The target is a putative Rickettsia 17 kDa surface antigen from Rhodospirillales, or possibly one domain of it: MDAADNAGLQGALRQVAAKPVDEVVGWANPDSGKRGAVKILRDGYDSDNRPCREFHSVVILDKLYQHATGFLCRQPDGAWEVADLREFPLFRRPD

The starting binder is a nanobody of 113 residues: QVQLQESGGGLVQAGGSLRLSCAASGNTFGLILMGWYRQAPGKEREFVAAINILGETDYADSVKGRFTISRDNAKNTVYLQMNSLKPEDTAVYYCASITDNYWGQGTQVTVSS

Residues are numbered sequentially along each chain, not by an antibody scheme. The site spans the face of several target strands and the adjoining loops. The binder's CDR1 lies across target Leu41, His56, Tyr65 and His67. CDR2 covers target Gly36, Ala37 and Ile60 and pairs acidic side chains with Arg35 and Arg93, while CDR3 meets target Phe91 and Pro94.

All structures and outcomes here are computed predictions, not measurements. Each round mutates the parent sequence, the best design so far.

## Round 1: F29I and L54N

With F29I and L54N, predicted association with the target deteriorates sharply. In the parent, binder Phe29 rests against target Leu41, His56, Thr69 and Phe88, and binder Leu54 covers target Arg35, Gly36, Ala37 and Ile60. The variant cannot be placed reliably. Removing a ring and making a nonpolar contact polar could each be costly, and neither mutation is kept.

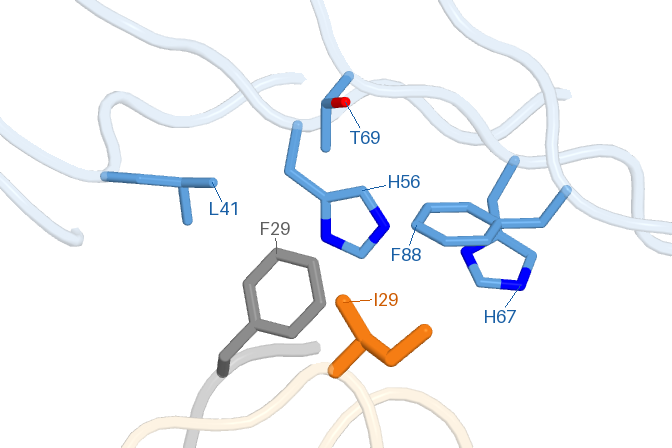
F29I overlaid on the parent's pose near target Leu41, His56 and Phe88, with the old side chain gray, the new one orange and target residues blue. Dashes in these pictures mark polar contacts in a single prediction; some don't hold up in repeat predictions, and the text doesn't count them.

## Round 2: G30R and I98P

In the G30R and I98P variant, modelled recognition of the target is much poorer. Binder Gly30 originally grazes target Lys39 and His56, and binder Ile98 lies against target Phe91 and Pro94. No dependable complex emerges for the variant. Arginine may be repelled by the lysine, or proline may distort CDR3.

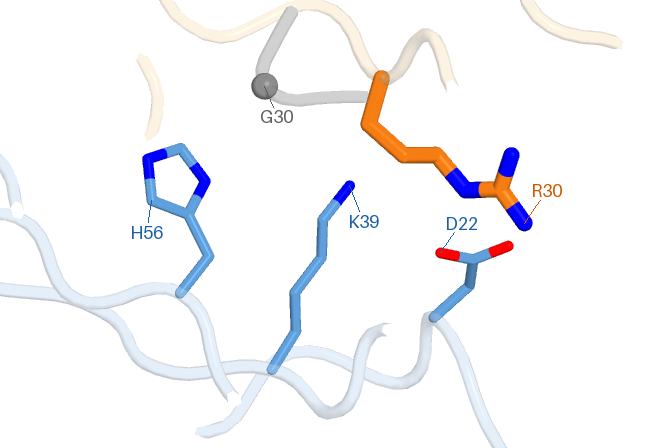
G30R overlaid on the parent's pose near target Asp22, Lys39 and His56.

## Round 3: E56D and I98L

Swapped into the parent sequence, E56D and I98L leave predicted binding about the same. Binder Asp56 preserves the salt bridge to target Arg35. Binder Leu98 loses target Pro94 but keeps Phe91, which binder Leu33 and Thr99 now also reach. Gains and losses may cancel, and the parent stays.

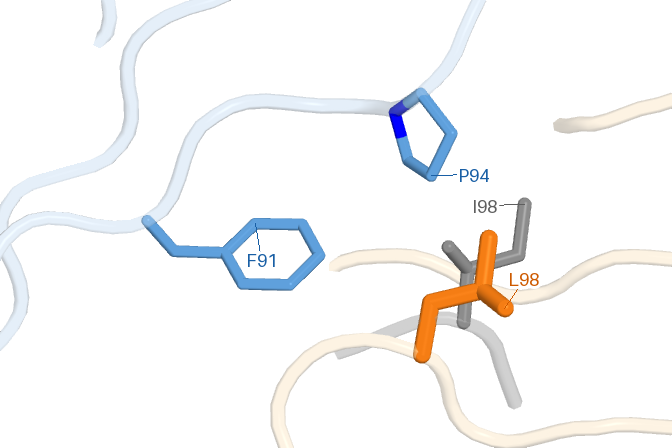
I98L beside target Phe91 and Pro94.

## Round 4: L54A and I98V

Should L54A and I98V be adopted, the target is expected to be held far more weakly. Both shorten nonpolar side chains, one facing the target's Gly36 and Ile60 patch, the other its Phe91 and Pro94. The variant finds no convincing position, plausibly because too little surface is buried. Both substitutions of binder Leu54 have now accompanied large losses, though neither was tested alone.

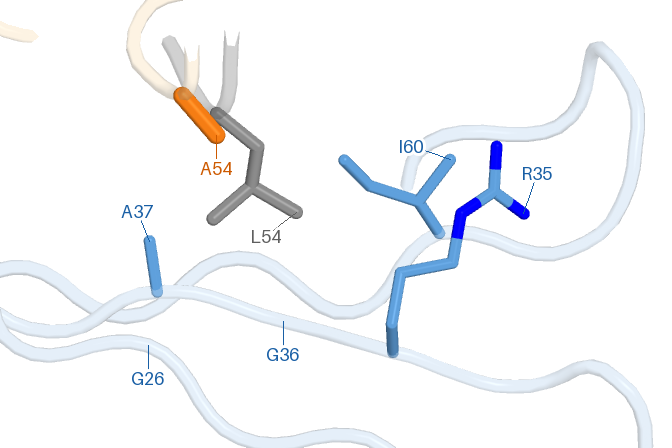
L54A overlaid on the parent's pose near target Arg35, Gly36, Ala37 and Ile60.

## Round 5: G30F

In the G30F variant, predicted recognition is about equal to the parent's. Where glycine only brushed target Lys39 and His56, the new ring leans on His56. There is evidently room for a large side chain, but this contact brings no clear benefit, so the parent is unchanged.

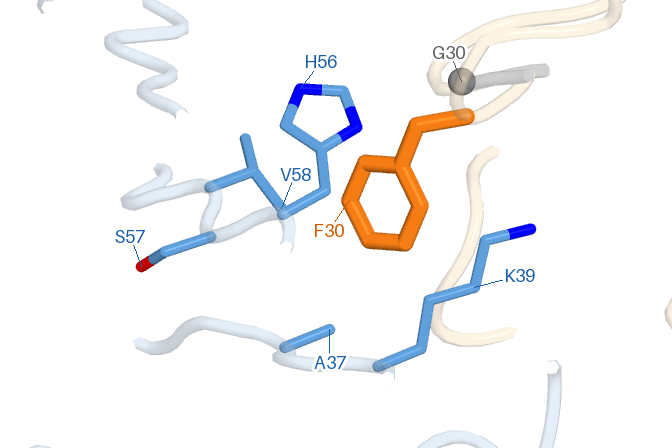
G30F beside target Lys39, His56 and Val58.

## Round 6: I32M

The I32M variant is a weaker predicted binder than the parent sequence. Binder Ile32 sits among target His56, Tyr65 and His67, whereas methionine keeps only the histidines. The binder also shifts, parting its Phe29 from target Thr69 and its Leu54 from target Arg35. Compact, branched isoleucine probably seats the loop better than flexible methionine.

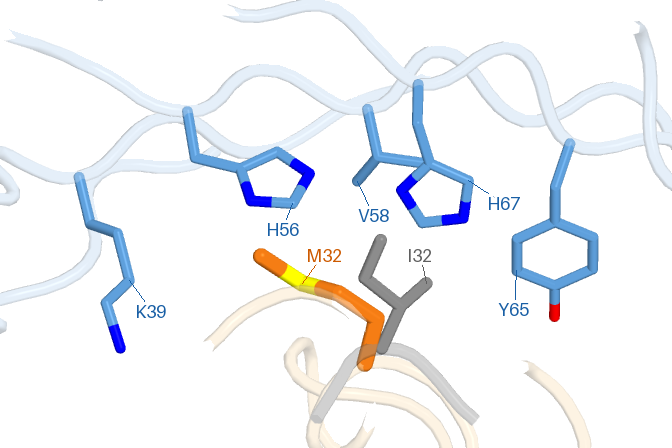
I32M among target His56, Tyr65 and His67.

## Round 7: G30F and L33I

With G30F and L33I, predicted association improves. Binder Phe30 now lies against target His56, Thr69 and Phe88, taking them over from binder Phe29, which gains a backbone hydrogen bond to target Lys39. Binder Ile33 retains leucine's contacts with target Tyr65 and Arg93 and adds Phe91, as does binder Thr99.

Because G30F alone was neutral, L33I appears to matter, either by itself or by helping the ring settle. Both mutations enter the parent sequence.

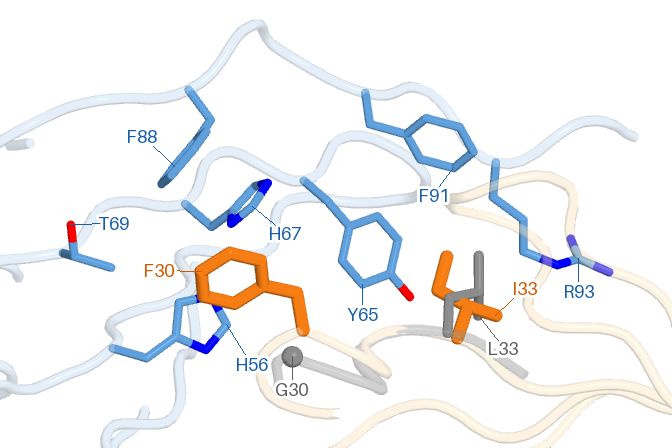
L33I and G30F with target His56, Tyr65, Thr69, Phe88, Phe91 and Arg93.

## Round 8: E56D

In the E56D variant, computed recognition is poorer. Either acid forms a salt bridge with target Arg35, so the contacts do not explain the loss. Glutamate's longer reach may give better geometry, an advantage that was absent or masked in round 3. Binder Glu56 stays.

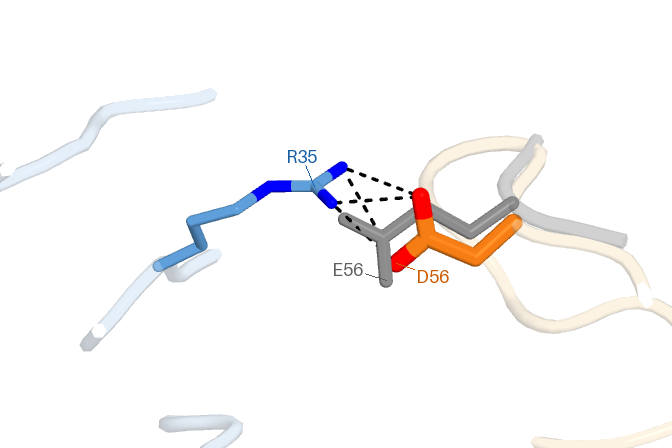
E56D beside target Arg35.

## Round 9: E56D and T99G

Introduced together, E56D and T99G greatly impair predicted binding. The bridge to target Arg35 persists, but binder Gly99 gives up threonine's contact with target Phe91. Binder Ile32 gains that contact, and binder Ile53 reaches target Ala37. The loss exceeds that of E56D alone, suggesting that glycine adds a cost in this setting. Neither is carried forward.

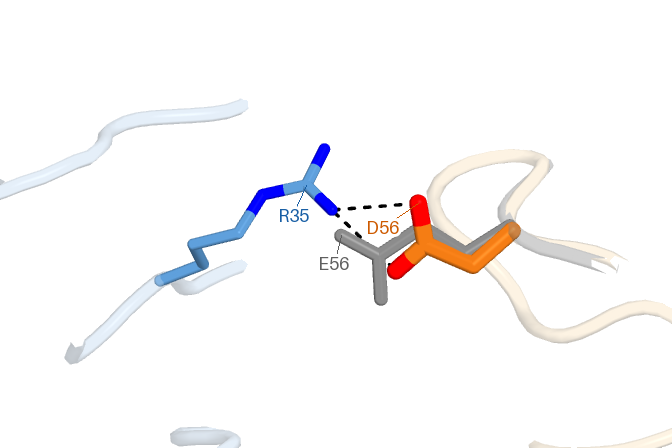
E56D and target Arg35.

## Round 10: F29S and L31I

Should F29S and L31I be adopted, the target is expected to be held more tightly. Binder Ser29 loses the ring's contact with target Leu41, but keeps the backbone hydrogen bond to Lys39 and adds a hydrogen bond to Asp22. Binder Phe30 takes over target Leu41, and framework Phe47 of the binder settles against target Arg93 and Asp95.

Binder position 31 makes no lasting contact before or after, so serine is the likelier contributor, although the pair is not separated. Both join the parent sequence.

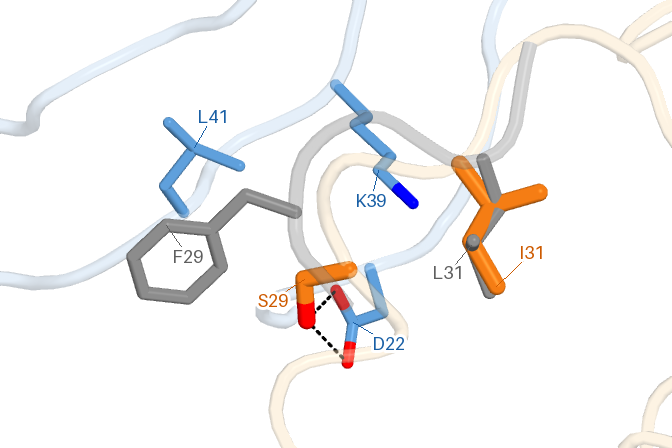
F29S and L31I with target Asp22, Lys39 and Leu41.

## Round 11: T28I and I98G

In the T28I and I98G variant, predicted recognition is far poorer than in the parent. Binder position 28 loses only a glancing contact with target Lys39. Binder Ile98, however, had lain against target Phe91, Arg93 and Pro94, and glycine scarcely reaches Phe91. That lost packing is the more probable cause.

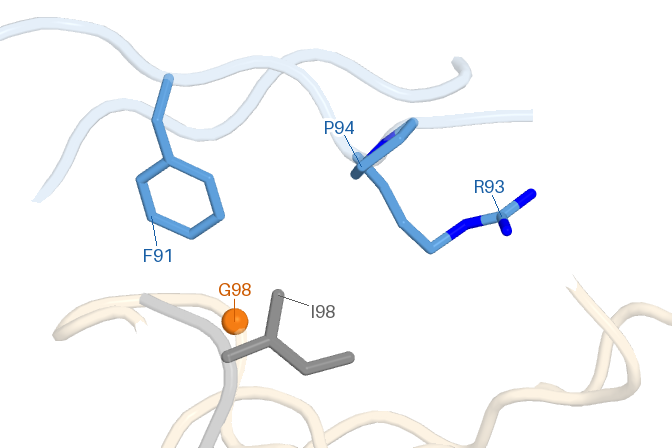
I98G beside target Phe91, Arg93 and Pro94.

## Round 12: S29F and I33L

The S29F and I33L variant is a much weaker predicted binder than the parent. Binder Phe29 touches target Leu41 and Thr69 but forfeits the hydrogen bonds to Asp22 and Lys39, while binder Leu33 loses target Tyr65. Binder Phe30, Phe47 and Ile53 also withdraw from target Leu41, Arg93 and Ala37, respectively. The adjacent rings may compete for one patch, though either reversion could contribute.

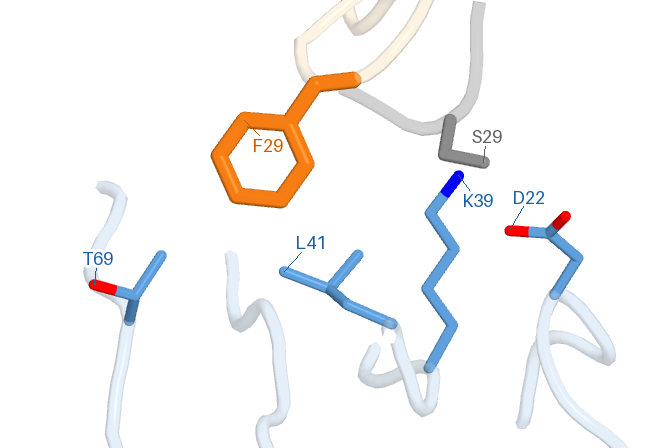
S29F with target Asp22, Lys39, Leu41 and Thr69.

## Round 13: E56D and D58T

With E56D and D58T, modelled association deteriorates severely, leaving no trustworthy arrangement of the complex. In the parent, binder Glu56 pairs with target Arg35 and binder Asp58 with target Arg93. Uncharged threonine cannot form the latter salt bridge, which probably compounds the cost of E56D seen in round 8.

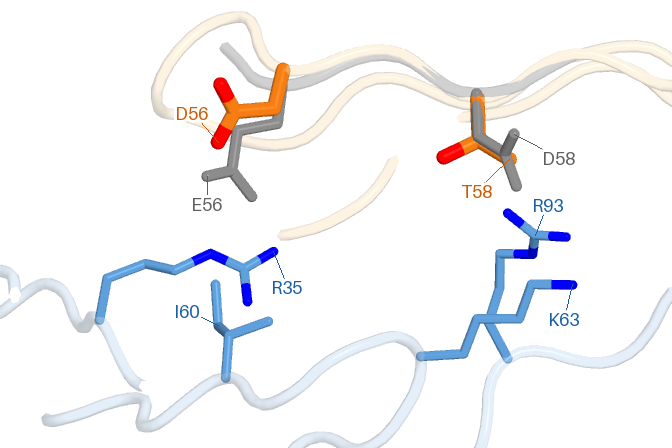
D58T and E56D overlaid on the parent's pose near target Arg35 and Arg93.

## Round 14: T99G

In the T99G variant, predicted recognition is better. Binder Gly99 only skims target Phe91, which threonine had pressed against, and binder Ile32 now meets that ring. Binder Asp58 loses its packing against target Arg93 but keeps the salt bridge, and binder Ile98 leaves target Pro94.

Glycine may let the loops resettle around target Phe91. Yet the same new contact appeared in round 9, so contacts alone do not explain the gain. The effect seems to depend on the background, which differs here at binder positions 29, 31 and 56. T99G enters the parent sequence.

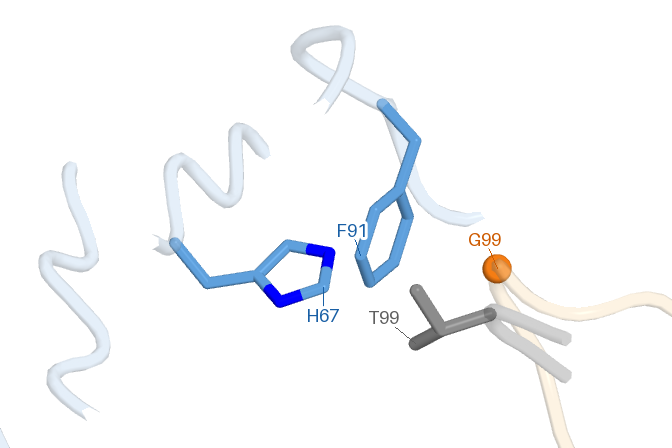
T99G beside target His67 and Phe91.

## Round 15: I33E and G99V

Swapped into the parent sequence, I33E and G99V impair predicted binding. Binder Glu33 gains a hydrogen bond to target Tyr65 and a salt bridge to Arg93, but loses Phe91. Binder Val99 contacts target Tyr65 and Phe91, while binder Asn52 loses the former and Ile32 the latter. The new interactions seem to displace existing ones, and partly burying a carboxylate may cost more than its bonds repay. Neither mutation is kept.

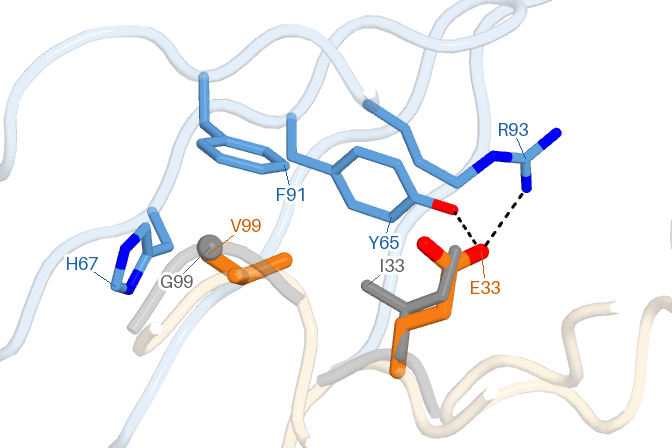
I33E and G99V with target Tyr65, His67, Phe91 and Arg93.

## Round 16: S29G

Should S29G be adopted, the target is expected to be held far more weakly. The variant has no well-defined placement on the target. Glycine lacks the hydroxyl that can bond to target Asp22, and its flexibility may also unsettle the backbone bond to target Lys39. As a lone mutation, it shows that this parent depends on Ser29 for more than small size.

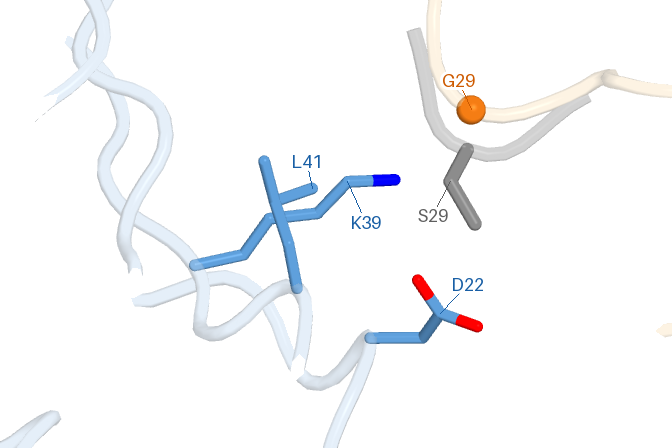
S29G overlaid on the parent's pose near target Asp22, Lys39 and Leu41.

## Round 17: I32Y and D58Q

In the I32Y and D58Q variant, computed recognition is far poorer than in the parent, and no reliable complex forms in the model. Binder Ile32 is surrounded by target His56, Val58, Tyr65, His67 and Phe91, where tyrosine may be too bulky. Glutamine at binder position 58 removes the charge that pairs with target Arg93. Either could account for the loss.

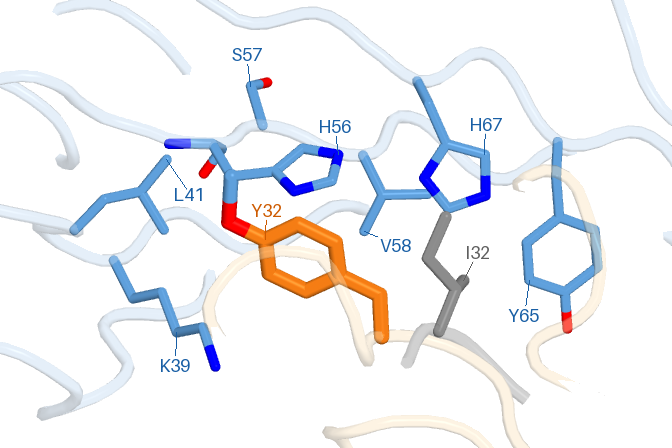
I32Y overlaid on the parent's pose among target His56, Val58, Tyr65 and His67.

## The resulting design

The best design is that of round 14, which carries F29S, G30F, L31I, L33I and T99G. Its interface is modelled with confidence, and it is predicted to bind far better than the starting nanobody: QVQLQESGGGLVQAGGSLRLSCAASGNTSFIIIMGWYRQAPGKEREFVAAINILGETDYADSVKGRFTISRDNAKNTVYLQMNSLKPEDTAVYYCASIGDNYWGQGTQVTVSS

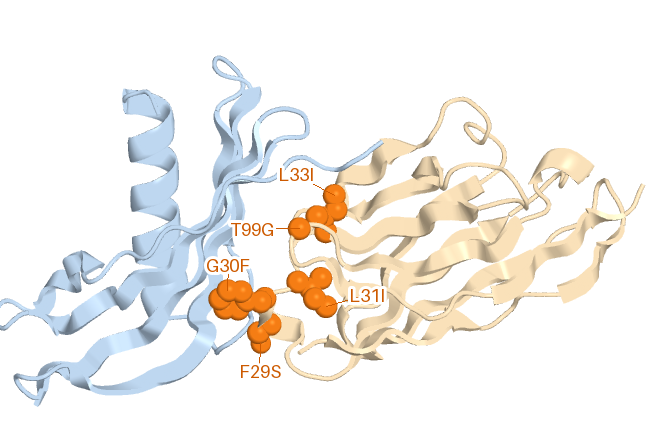
The whole final complex, with the target pale blue, the binder pale orange and side chains that differ from the start as orange spheres.

## What the target wants

The predictions favor a CDR1 with a polar edge and a nonpolar center. Binder Ser29 supplies hydrogen bonds to target Asp22 and Lys39, and an aromatic ring at position 30 covers target Leu41, His56, Thr69 and Phe88. Branched isoleucines at binder positions 32 and 33 fill the space around target Tyr65 and Phe91.

In CDR2, they favor keeping nonpolar Leu54 over target Gly36, Ala37 and Ile60, Asn52 bonded to target Tyr65, and the acids Glu56 and Asp58 opposite target Arg35 and Arg93. CDR3 appears to need a sizeable aliphatic residue at 98, whereas glycine at 99 helps only in a suitable background. The binder's framework Tyr37 and Phe47 meet the target loop from Arg93 to Asp95, but are untested.

The predictions disfavor glycine at binder position 29, methionine at 32 and, in most settings tried, aspartate at 56. Paired mutations also argue, less directly, against shrinking 54 or 98, neutralizing 58, placing a charge at 30 or 33, or crowding a ring into 32.